Tuning an antibody Fv against a DUF3108 domain-containing protein

The target is a DUF3108 domain-containing protein from the Bacteroidota/Chlorobiota group: MLKTIAIILSGFSLILAQQEEQHVWKVVNADNGTKFWYDASSVDTMKADRFNIWILETYQPPKQYEGIDGDVFRAKTLYTINLTTVKYGILKVRYYDLSNKEIFSFDYDKPMPPESIRFPYPITDDSILFYLIKELFGPKGEKLPKIN

The starting Fv, numbered sequentially along each chain: VH: EVQLQESGPSLVKPSQTLSLTCSVTGDSVSSNRWSWIRKFPGNKLEYMGYIRDTGTLYYHPSLKSRISITRDTSKNQYYLQLNSVTTEDTATYYCARGVGDYWGQGTSVTVSS VL: DIVLTQSPATLSVTPGDSVSLSCRASQSVLFFLHWYQQKSHESPRLLIKYMNKRESGIPSRFSGSGSGTDFTLSINSVETEDFGMYFCQQVFEAPITFGGGTKLEIK

The two are predicted to dock like this:
Amino acid sequence: MLKTIAIILSGFSLILAQQEEQHVWKVVNADNGTKFWYDASSVDTMKADRFNIWILETYQPPKQYEGIDGDVFRAKTLYTINLTTVKYGILKVRYYDLSNKEIFSFDYDKPMPPESIRFPYPITDDSILFYLIKELFGPKGEKLPKIN
Amino acid sequence: EVQLQESGPSLVKPSQTLSLTCSVTGDSVSSNRWSWIRKFPGNKLEYMGYIRDTGTLYYHPSLKSRISITRDTSKNQYYLQLNSVTTEDTATYYCARGVGDYWGQGTSVTVSS
Amino acid sequence: DIVLTQSPATLSVTPGDSVSLSCRASQSVLFFLHWYQQKSHESPRLLIKYMNKRESGIPSRFSGSGSGTDFTLSINSVETEDFGMYFCQQVFEAPITFGGGTKLEIK
């Protein structure tokens, strides 16, 4: 995706706007009633056993964390997934309030964690990532990587 | 540039009220979160509570019945009151912004008869 | 309450050594963990926020890592000004809690 830089000249002032994250959201309605969205625009770049993907979630009621001022109604998370070990990590987090204002932003991939600690969390069978994998690689003839 | 400074008594008798003042420069007590934290002998830290920019209060459950945090935006100060103190309240008391990104230098308070 | 257990309680080293200080949470705090340094007769100083982000002005020899319940503060090549107390703090849920501290002292 091309980076867009908006330059505004106002009395010899130069304002550079950083490119916003762009997504093509596709909904997943899991059979346990869970609803979330994944970024379909990243599907074409997936590798067989390793990939990164943005997930959008909404929270009702909102989540509250002591380290964040404000209530979290929506969250974007960039997950990094290892299908060989069936584990994941978190690379980026964006939290939004009721007005869709970004109230928290953090990047764990600057610098990128070494491979040995990049995927610390198991993908459990009741997690959104389990349902994501079923949506993307389900039994409709799509292959899952063989775990050795 | 943000600076916090505690002031108040260094000695308080049991059953009395401990009252401390935090004076803030370089930021406004009407924005952000403003906290009281204490360190007991033996290096144990306790997050006592806060007042937010909205006026919303939080108190540690063990202190809830006897703690009060207030502010005066015209003086750019906020305050701690701890009622009915005992020797177990002997500690160094710190004011802090947020959860601890800036701290005052601390004030030592002894509760003794 | 989320209990943070720091180990070791005391770590004796020579300047130039590299060290790791441990903080373990009684339940996951995700990445909501901060690290503080407190030197003798000084106030606590925020070193690392949100698991691994160095606060502005903190030397690059300090780094943080972790996995939700197990967190590490690393100091690469300890300098004489680094001796003192180190505390972890969870900001995941109320009440906000601190670890018991690790004293870093000269051997």
């Amino acid at each position: 995706m091309l980076k867009t830089i908006a330059i505004i000249l106002s009395g010899f002032s130069l304002i550079l706007a950083q490119q916003e994250e762009q997504h093509v959201w596709k909904v997943v309605n899991a059979d346990n009633g869970t609803k979330f969205w994944y970024d379909a625009s990243s599907v074409d770049t997936m590798k067989a056993d390793r990939f990164n993907i943005w997930i959008l979630e909404t929270y009702q009621p909102p989540k509250q964390y002591e380290g964040i001022d404000g209530d979290v109604f929506r969250a974007k998370t960039l997950y990094t997934i290892n299908l060989t070990t069936v584990k994941y990590g978190i690379l980026k987090v964006r939290y939004y309030d009721l007005s869709n204002k970004e109230i928290f932003s953090f990047d764990y991939d600057k610098p990128m964690p070494p491979e040995s600690i990049r995927f610390p969390y198991p993908i459990t069978d009741d997690s959104i990532l389990f349902y994501l994998i079923k949506e993307l690689f389900g039994p409709k003839g799509e292959k899952l990587p063989k775990i050795n | 540039e943000v600076q916090l400074q505690e002031s108040g008594p260094s000695l308080v008798k049991p059953s009395q009220t401990l009252s401390l003042t935090c004076s803030v420069t370089g930021d406004s007590v009407s924005s952000n979160r403003w906290s009281w934290i204490r360190k007991f002998p033996g290096n144990k830290l306790e997050y006592m509570g806060y007042i937010r920019d909205t006026g919303t209060l939080y108190y540690h459950p063990s202190l809830k019945s006897r703690i009060s945090i207030t502010r005066d935006t015209s003086k750019n100060q906020y305050y701690l009151q701890l009622n009915s103190v005992t020797t177990e309240d002997t500690a160094t008391y710190y004011c802090a912004r947020g959860v601890g990104d800036y701290w005052g230098q601390g004030t030592s308070v002894t509760v003794s008869s | 309450d989320i209990v943070l257990t720091q180990s070791p309680a005391t770590l004796s080293v020579t300047p130039g050594d590299s060290v790791s200080l441990s903080c373990r949470a009684s339940q996951s705090v995700l990445f909501f963990l901060h690290w503080y340094q407190q030197k003798s007769h000084e106030s606590p100083r925020l070193l690392i926020k949100y698991m691994n982000k160095r606060e502005s002005g903190i030397p690059s020899r300090f780094s943080g890592s972790g996995s939700g319940t197990d967190f590490t503060l690393s100091i690469n090549s300890v300098e004489t000004e680094d001796f003192g107390m180190y505390f972890c703090q969870q900001v995941f849920e109320a009440p906000i809690t601190f670890g018991g501290g690790t004293k870093l002292e000269i051997k």

All structures and binding outcomes here are computational estimates, and none has been measured.

What happens with the light-chain swap F32I, in CDR-L1?

Result: The variant is predicted to bind far worse than the starting design. Light-chain Phe32 rests against target Tyr65 and Ile68, and with isoleucine the complex cannot be modelled with confidence. A branched aliphatic side chain probably cannot replace the flat ring.

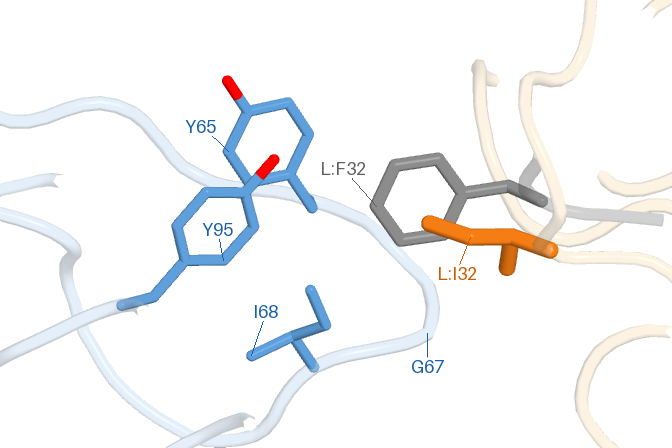
Light-chain F32I, with the old side chain in gray, the new one in orange, and target Tyr65, Gly67, Ile68 and Tyr95 in blue. In every panel, a dashed line is a polar contact in that particular model; only those that persist from model to model count as bonds in the text.

How does heavy-chain R33T, in CDR-H1, fare?

Result: It comes out far behind in the prediction. Heavy-chain Arg33 forms salt bridges with target Glu66 and Asp69 and hydrogen-bonds to the Glu66 backbone. Short, neutral threonine cannot make those bridges, which may explain why no reliable pose emerges.

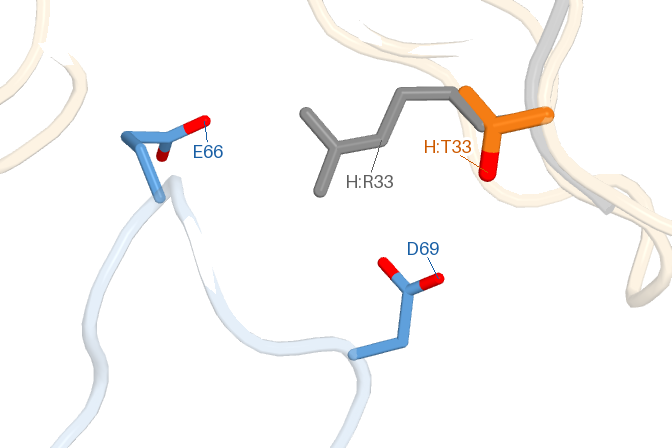
Heavy-chain R33T laid onto the earlier design's pose, with target Glu66 and Asp69.

What does adding a hydroxyl through light-chain F32Y do?

Result: The variant badly underperforms in silico. Its placement is uncertain, so the original contacts with target Tyr65 and Ile68 cannot be followed. The site may have little room for a polar group at the ring's tip.

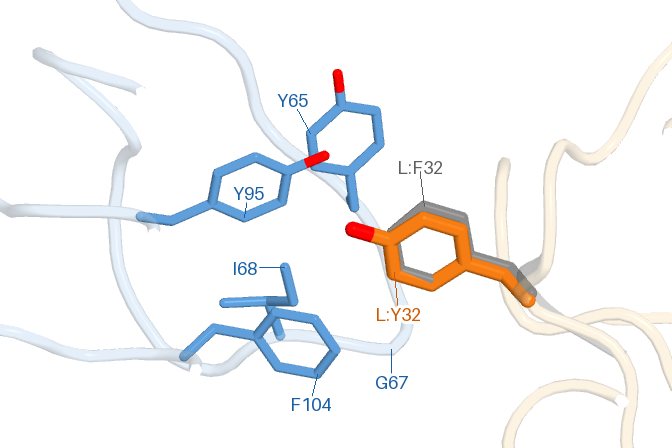
Light-chain F32Y laid onto the earlier design's pose, with target Tyr65, Ile68, Tyr95 and Phe104.

What about heavy-chain R52S, in CDR-H2?

Result: It is predicted to bind much more weakly. Heavy-chain Arg52 lies against target Asp69, while the serine variant finds no dependable pose. Although no salt bridge is modelled here, arginine's reach and positive charge plausibly suit that acidic neighbour.

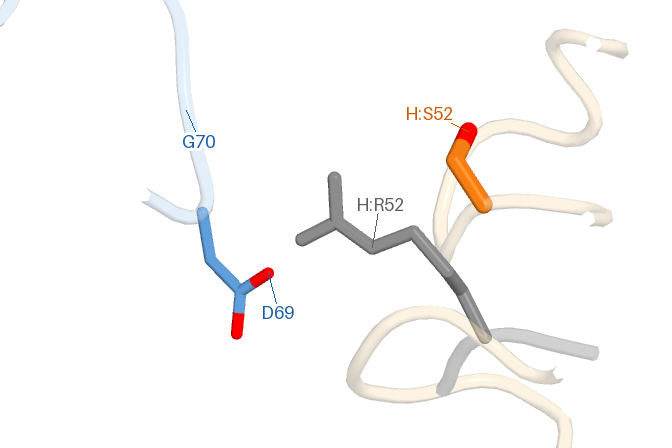
Heavy-chain R52S near target Asp69 and Gly70.

How does the design respond to light-chain V91K, in CDR-L3?

Result: The prediction puts it far behind. Light-chain Val91 nestles against target Glu66 and Gly67 and forms backbone-to-backbone hydrogen bonds with them. Lysine gives no convincing complex despite the nearby acid, suggesting that a long, charged side chain disturbs this close approach.

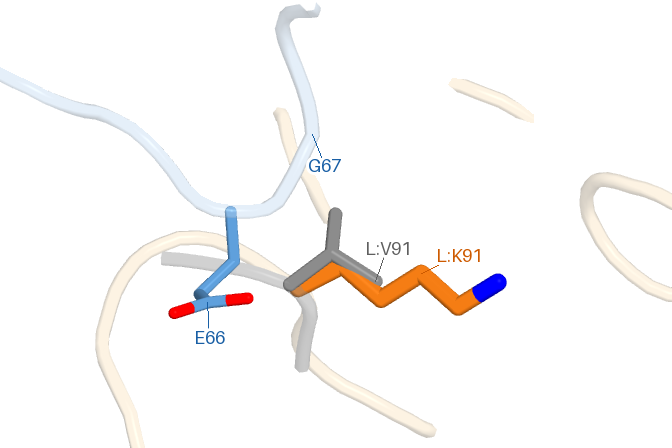
Light-chain V91K beside target Glu66 and Gly67.

What follows from placing a small polar residue in CDR-L1 with light-chain F32S?

Result: This variant is predicted to bind far worse. Serine offers little to replace the ring's contact with target Tyr65 and Ile68, and the pose is unresolved. Together with isoleucine and tyrosine, it points to a need for phenylalanine's particular shape and nonpolar character.

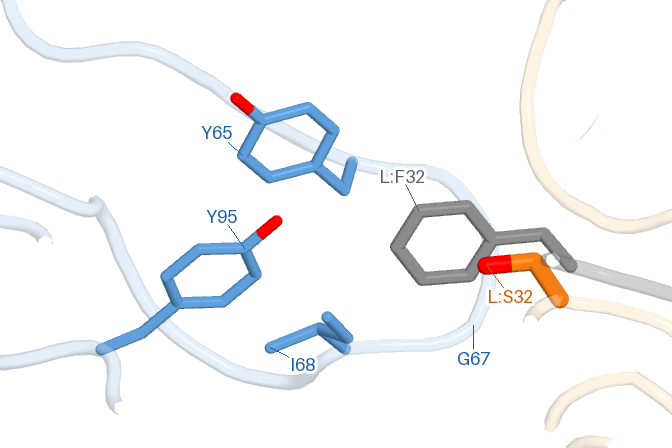
Light-chain F32S with target Tyr65, Gly67, Ile68 and Tyr95.

Where does light-chain I96H, in CDR-L3, land?

Result: It comes out far behind in the prediction, leaving the starting design as the best design so far. Light-chain Ile96 touches target Glu66, whereas the histidine variant cannot be placed reliably. A rigid, polar ring may fit poorly beside a residue that the binder already surrounds closely.

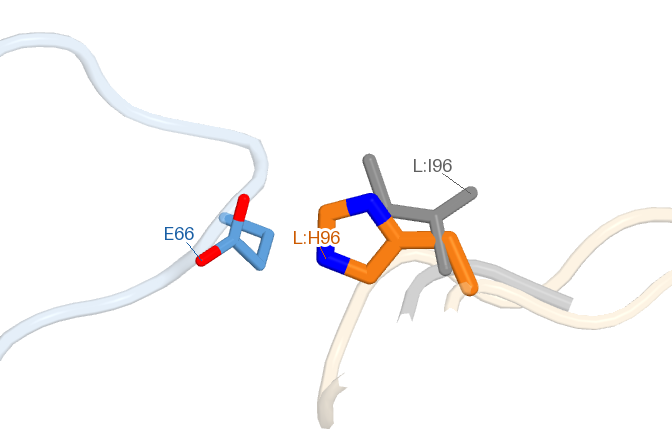
Light-chain I96H laid onto the earlier design's pose, with target Glu66.

What is the effect of light-chain M51L, in CDR-L2?

Result: The variant is predicted to bind better and becomes the best design so far. Leucine, like methionine, leans on target Tyr108. Elsewhere, light-chain Tyr50 gains packing against target Gly67, light-chain Ser67 meets target Pro120, and light-chain Gly68 makes a backbone hydrogen bond to target Tyr121. The less flexible leucine may seat this face of the light chain more snugly.

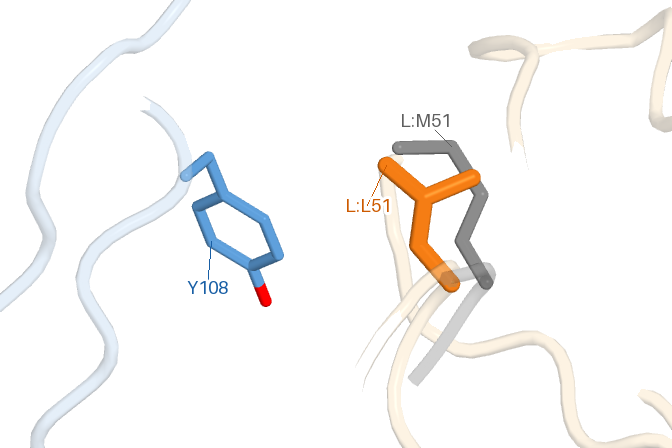
Light-chain M51L beside target Tyr108.

With M51L carried forward, what does the neighbouring light-chain swap N52L do?

Result: It underperforms in silico by a wide margin and is dropped. Leucine keeps asparagine's contact with target Tyr108, but light-chain Leu51 loses its own. The adjacent leucines may compete for the same ring, so extra hydrophobic surface need not improve the fit.

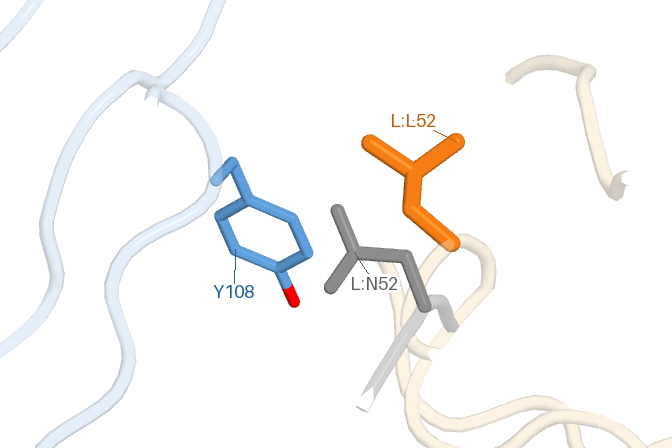
Light-chain N52L beside target Tyr108.

How does light-chain F92Y, in CDR-L3, compare?

Result: It outperforms the best design so far in silico and is kept alongside M51L. Both rings sit against target Tyr65, and the backbone hydrogen bond with target Glu66 persists. These unchanged contacts do not explain the gain.

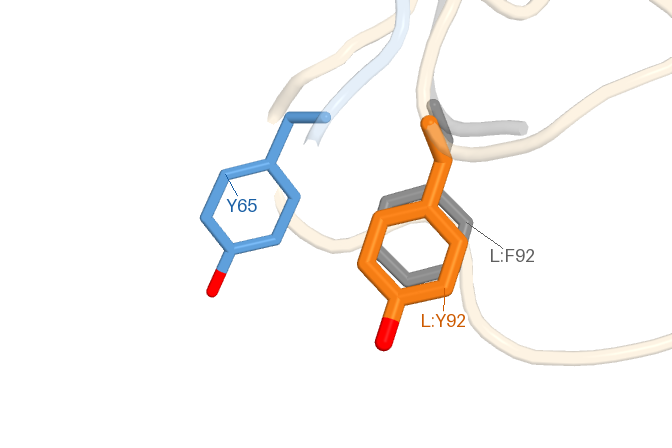
Light-chain F92Y beside target Tyr65.

What if heavy-chain R52I puts a hydrophobic residue in CDR-H2?

Result: The variant is predicted to bind much more weakly, so arginine stays. Isoleucine loses the contact with target Asp69 and finds no lasting replacement. Backbone hydrogen bonds also disappear between light-chain Tyr50 and target Tyr108, and between light-chain Gly68 and target Tyr121. As with serine, lost length or charge is the likely cause.

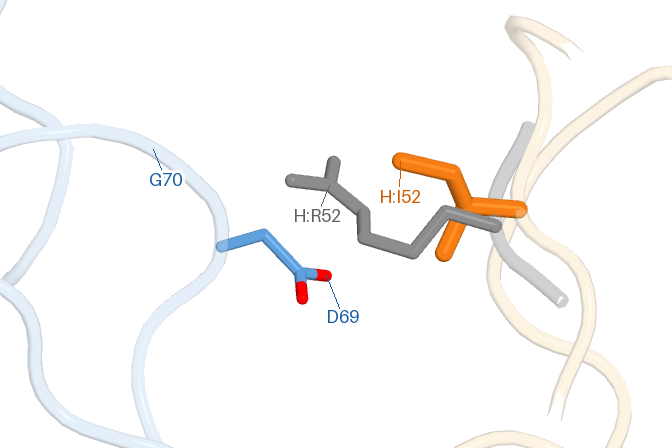
Heavy-chain R52I near target Asp69 and Gly70.

How does light-chain V91R turn out?

Result: It is predicted to bind worse and is set aside. Arginine preserves valine's packing and backbone bonds with target Glu66 and Gly67 but adds no salt bridge. Light-chain Phe32 now touches target Gly67, while light-chain Tyr50 loses its packing there and its backbone bond to target Tyr108. The long, charged side chain seems to be accommodated at its neighbours' expense.

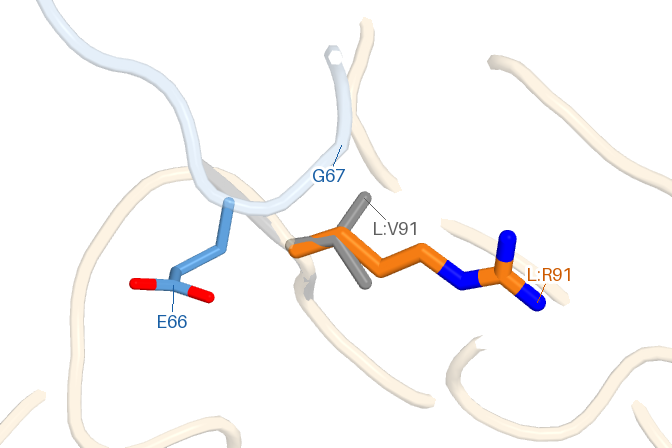
Light-chain V91R beside target Glu66 and Gly67.

What happens when light-chain Y50N trades a ring for an amide in CDR-L2?

Result: The variant is predicted to bind more tightly, and Y50N joins M51L and F92Y. Light-chain Tyr50 touches target Gly67, Phe104 and Phe106, with hydrogen bonds to Gly67 and Tyr108, whereas asparagine retains only the Phe104 contact. Light-chain Phe31 and Asn52 also let go of target Tyr108, and light-chain Lys53 leaves target Phe106. In exchange, light-chain Phe31 and Leu51 reach target Phe106, and light-chain Phe32 reaches target Phe104. Removing the bulky ring may let these hydrophobic neighbours close around the target's phenylalanines.

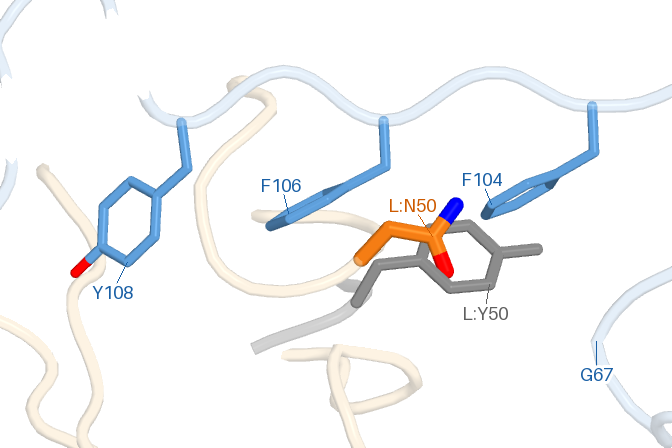
Light-chain Y50N with target Gly67, Phe104, Phe106 and Tyr108.

What comes of light-chain L30V, in CDR-L1?

Result: It comes out about level in the prediction, and leucine is retained. Either side chain only grazes target Ile90 and Tyr121, which probably leaves little to gain or lose.

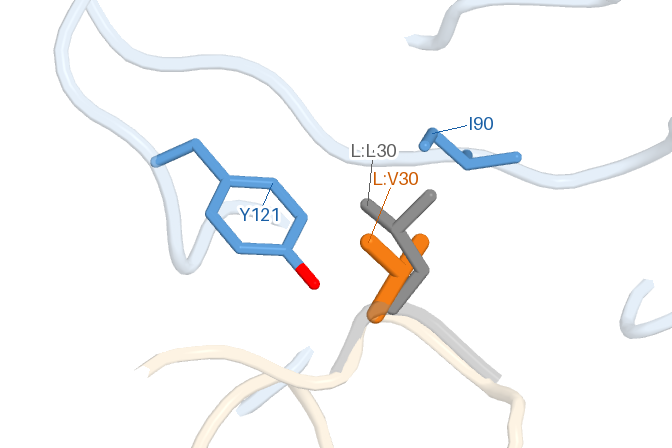
Light-chain L30V near target Ile90 and Tyr121.

How does a negative charge, introduced by light-chain V91E, fare?

Result: The variant is predicted to bind far worse, so valine remains. Its close fit against target Glu66 and Gly67 gives way to an uncertain pose. Repulsion from target Glu66 may contribute, but lysine and arginine also fall behind, so the site appears to disfavour long side chains of either charge.

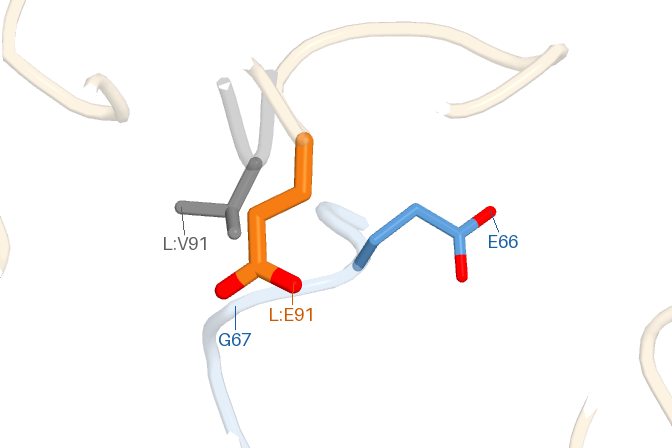
Light-chain V91E beside target Glu66 and Gly67.

The best design overall carries light-chain Y50N+M51L+F92Y. It has a confidently modelled interface and is predicted to bind far better than the starting design.

Its sequence is: VH: EVQLQESGPSLVKPSQTLSLTCSVTGDSVSSNRWSWIRKFPGNKLEYMGYIRDTGTLYYHPSLKSRISITRDTSKNQYYLQLNSVTTEDTATYYCARGVGDYWGQGTSVTVSS VL: DIVLTQSPATLSVTPGDSVSLSCRASQSVLFFLHWYQQKSHESPRLLIKNLNKRESGIPSRFSGSGSGTDFTLSINSVETEDFGMYFCQQVYEAPITFGGGTKLEIK

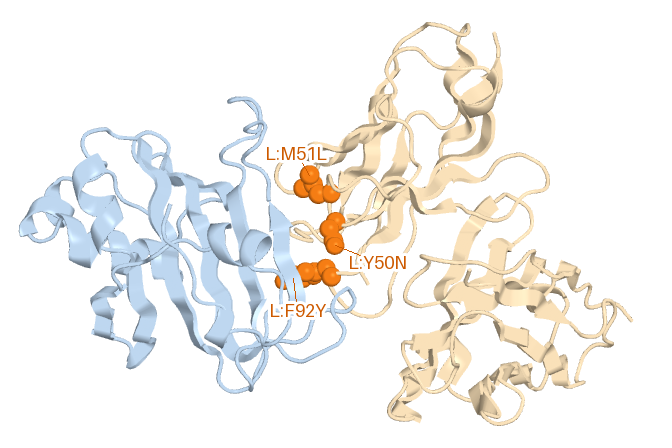
The whole final complex, with the target in pale blue, the binder in pale orange and the side chains of light-chain Y50N+M51L+F92Y as orange spheres.

The predictions favour a binder that holds the target loop from Tyr65 to Asp69 through both charge and shape. Heavy-chain Arg33 and Arg52 supply long, positive side chains for its acidic residues. Light-chain Val91 and Tyr92 pair with its backbone, and nonpolar light-chain Ala94 and Ile96 flank target Glu66. Against target Tyr65, the preferred rings are phenylalanine at light-chain position 32 and tyrosine at 92.

On the target's aromatic patch of Tyr95, Phe104, Phe106 and Tyr108, the predictions favour hydrophobic light-chain Phe31, Phe32 and Leu51, with small polar residues alongside. In the final model, light-chain Asn50 touches target Phe104, light-chain Asn52 hydrogen-bonds to the backbone of target Asp107, and light-chain framework Gly66 adds a backbone bond to target Tyr108. The swaps to avoid are shorter neutral residues in place of either heavy-chain arginine and, on the light chain, replacements for Phe32, long charged residues at 91, histidine at 96 and leucine at 52.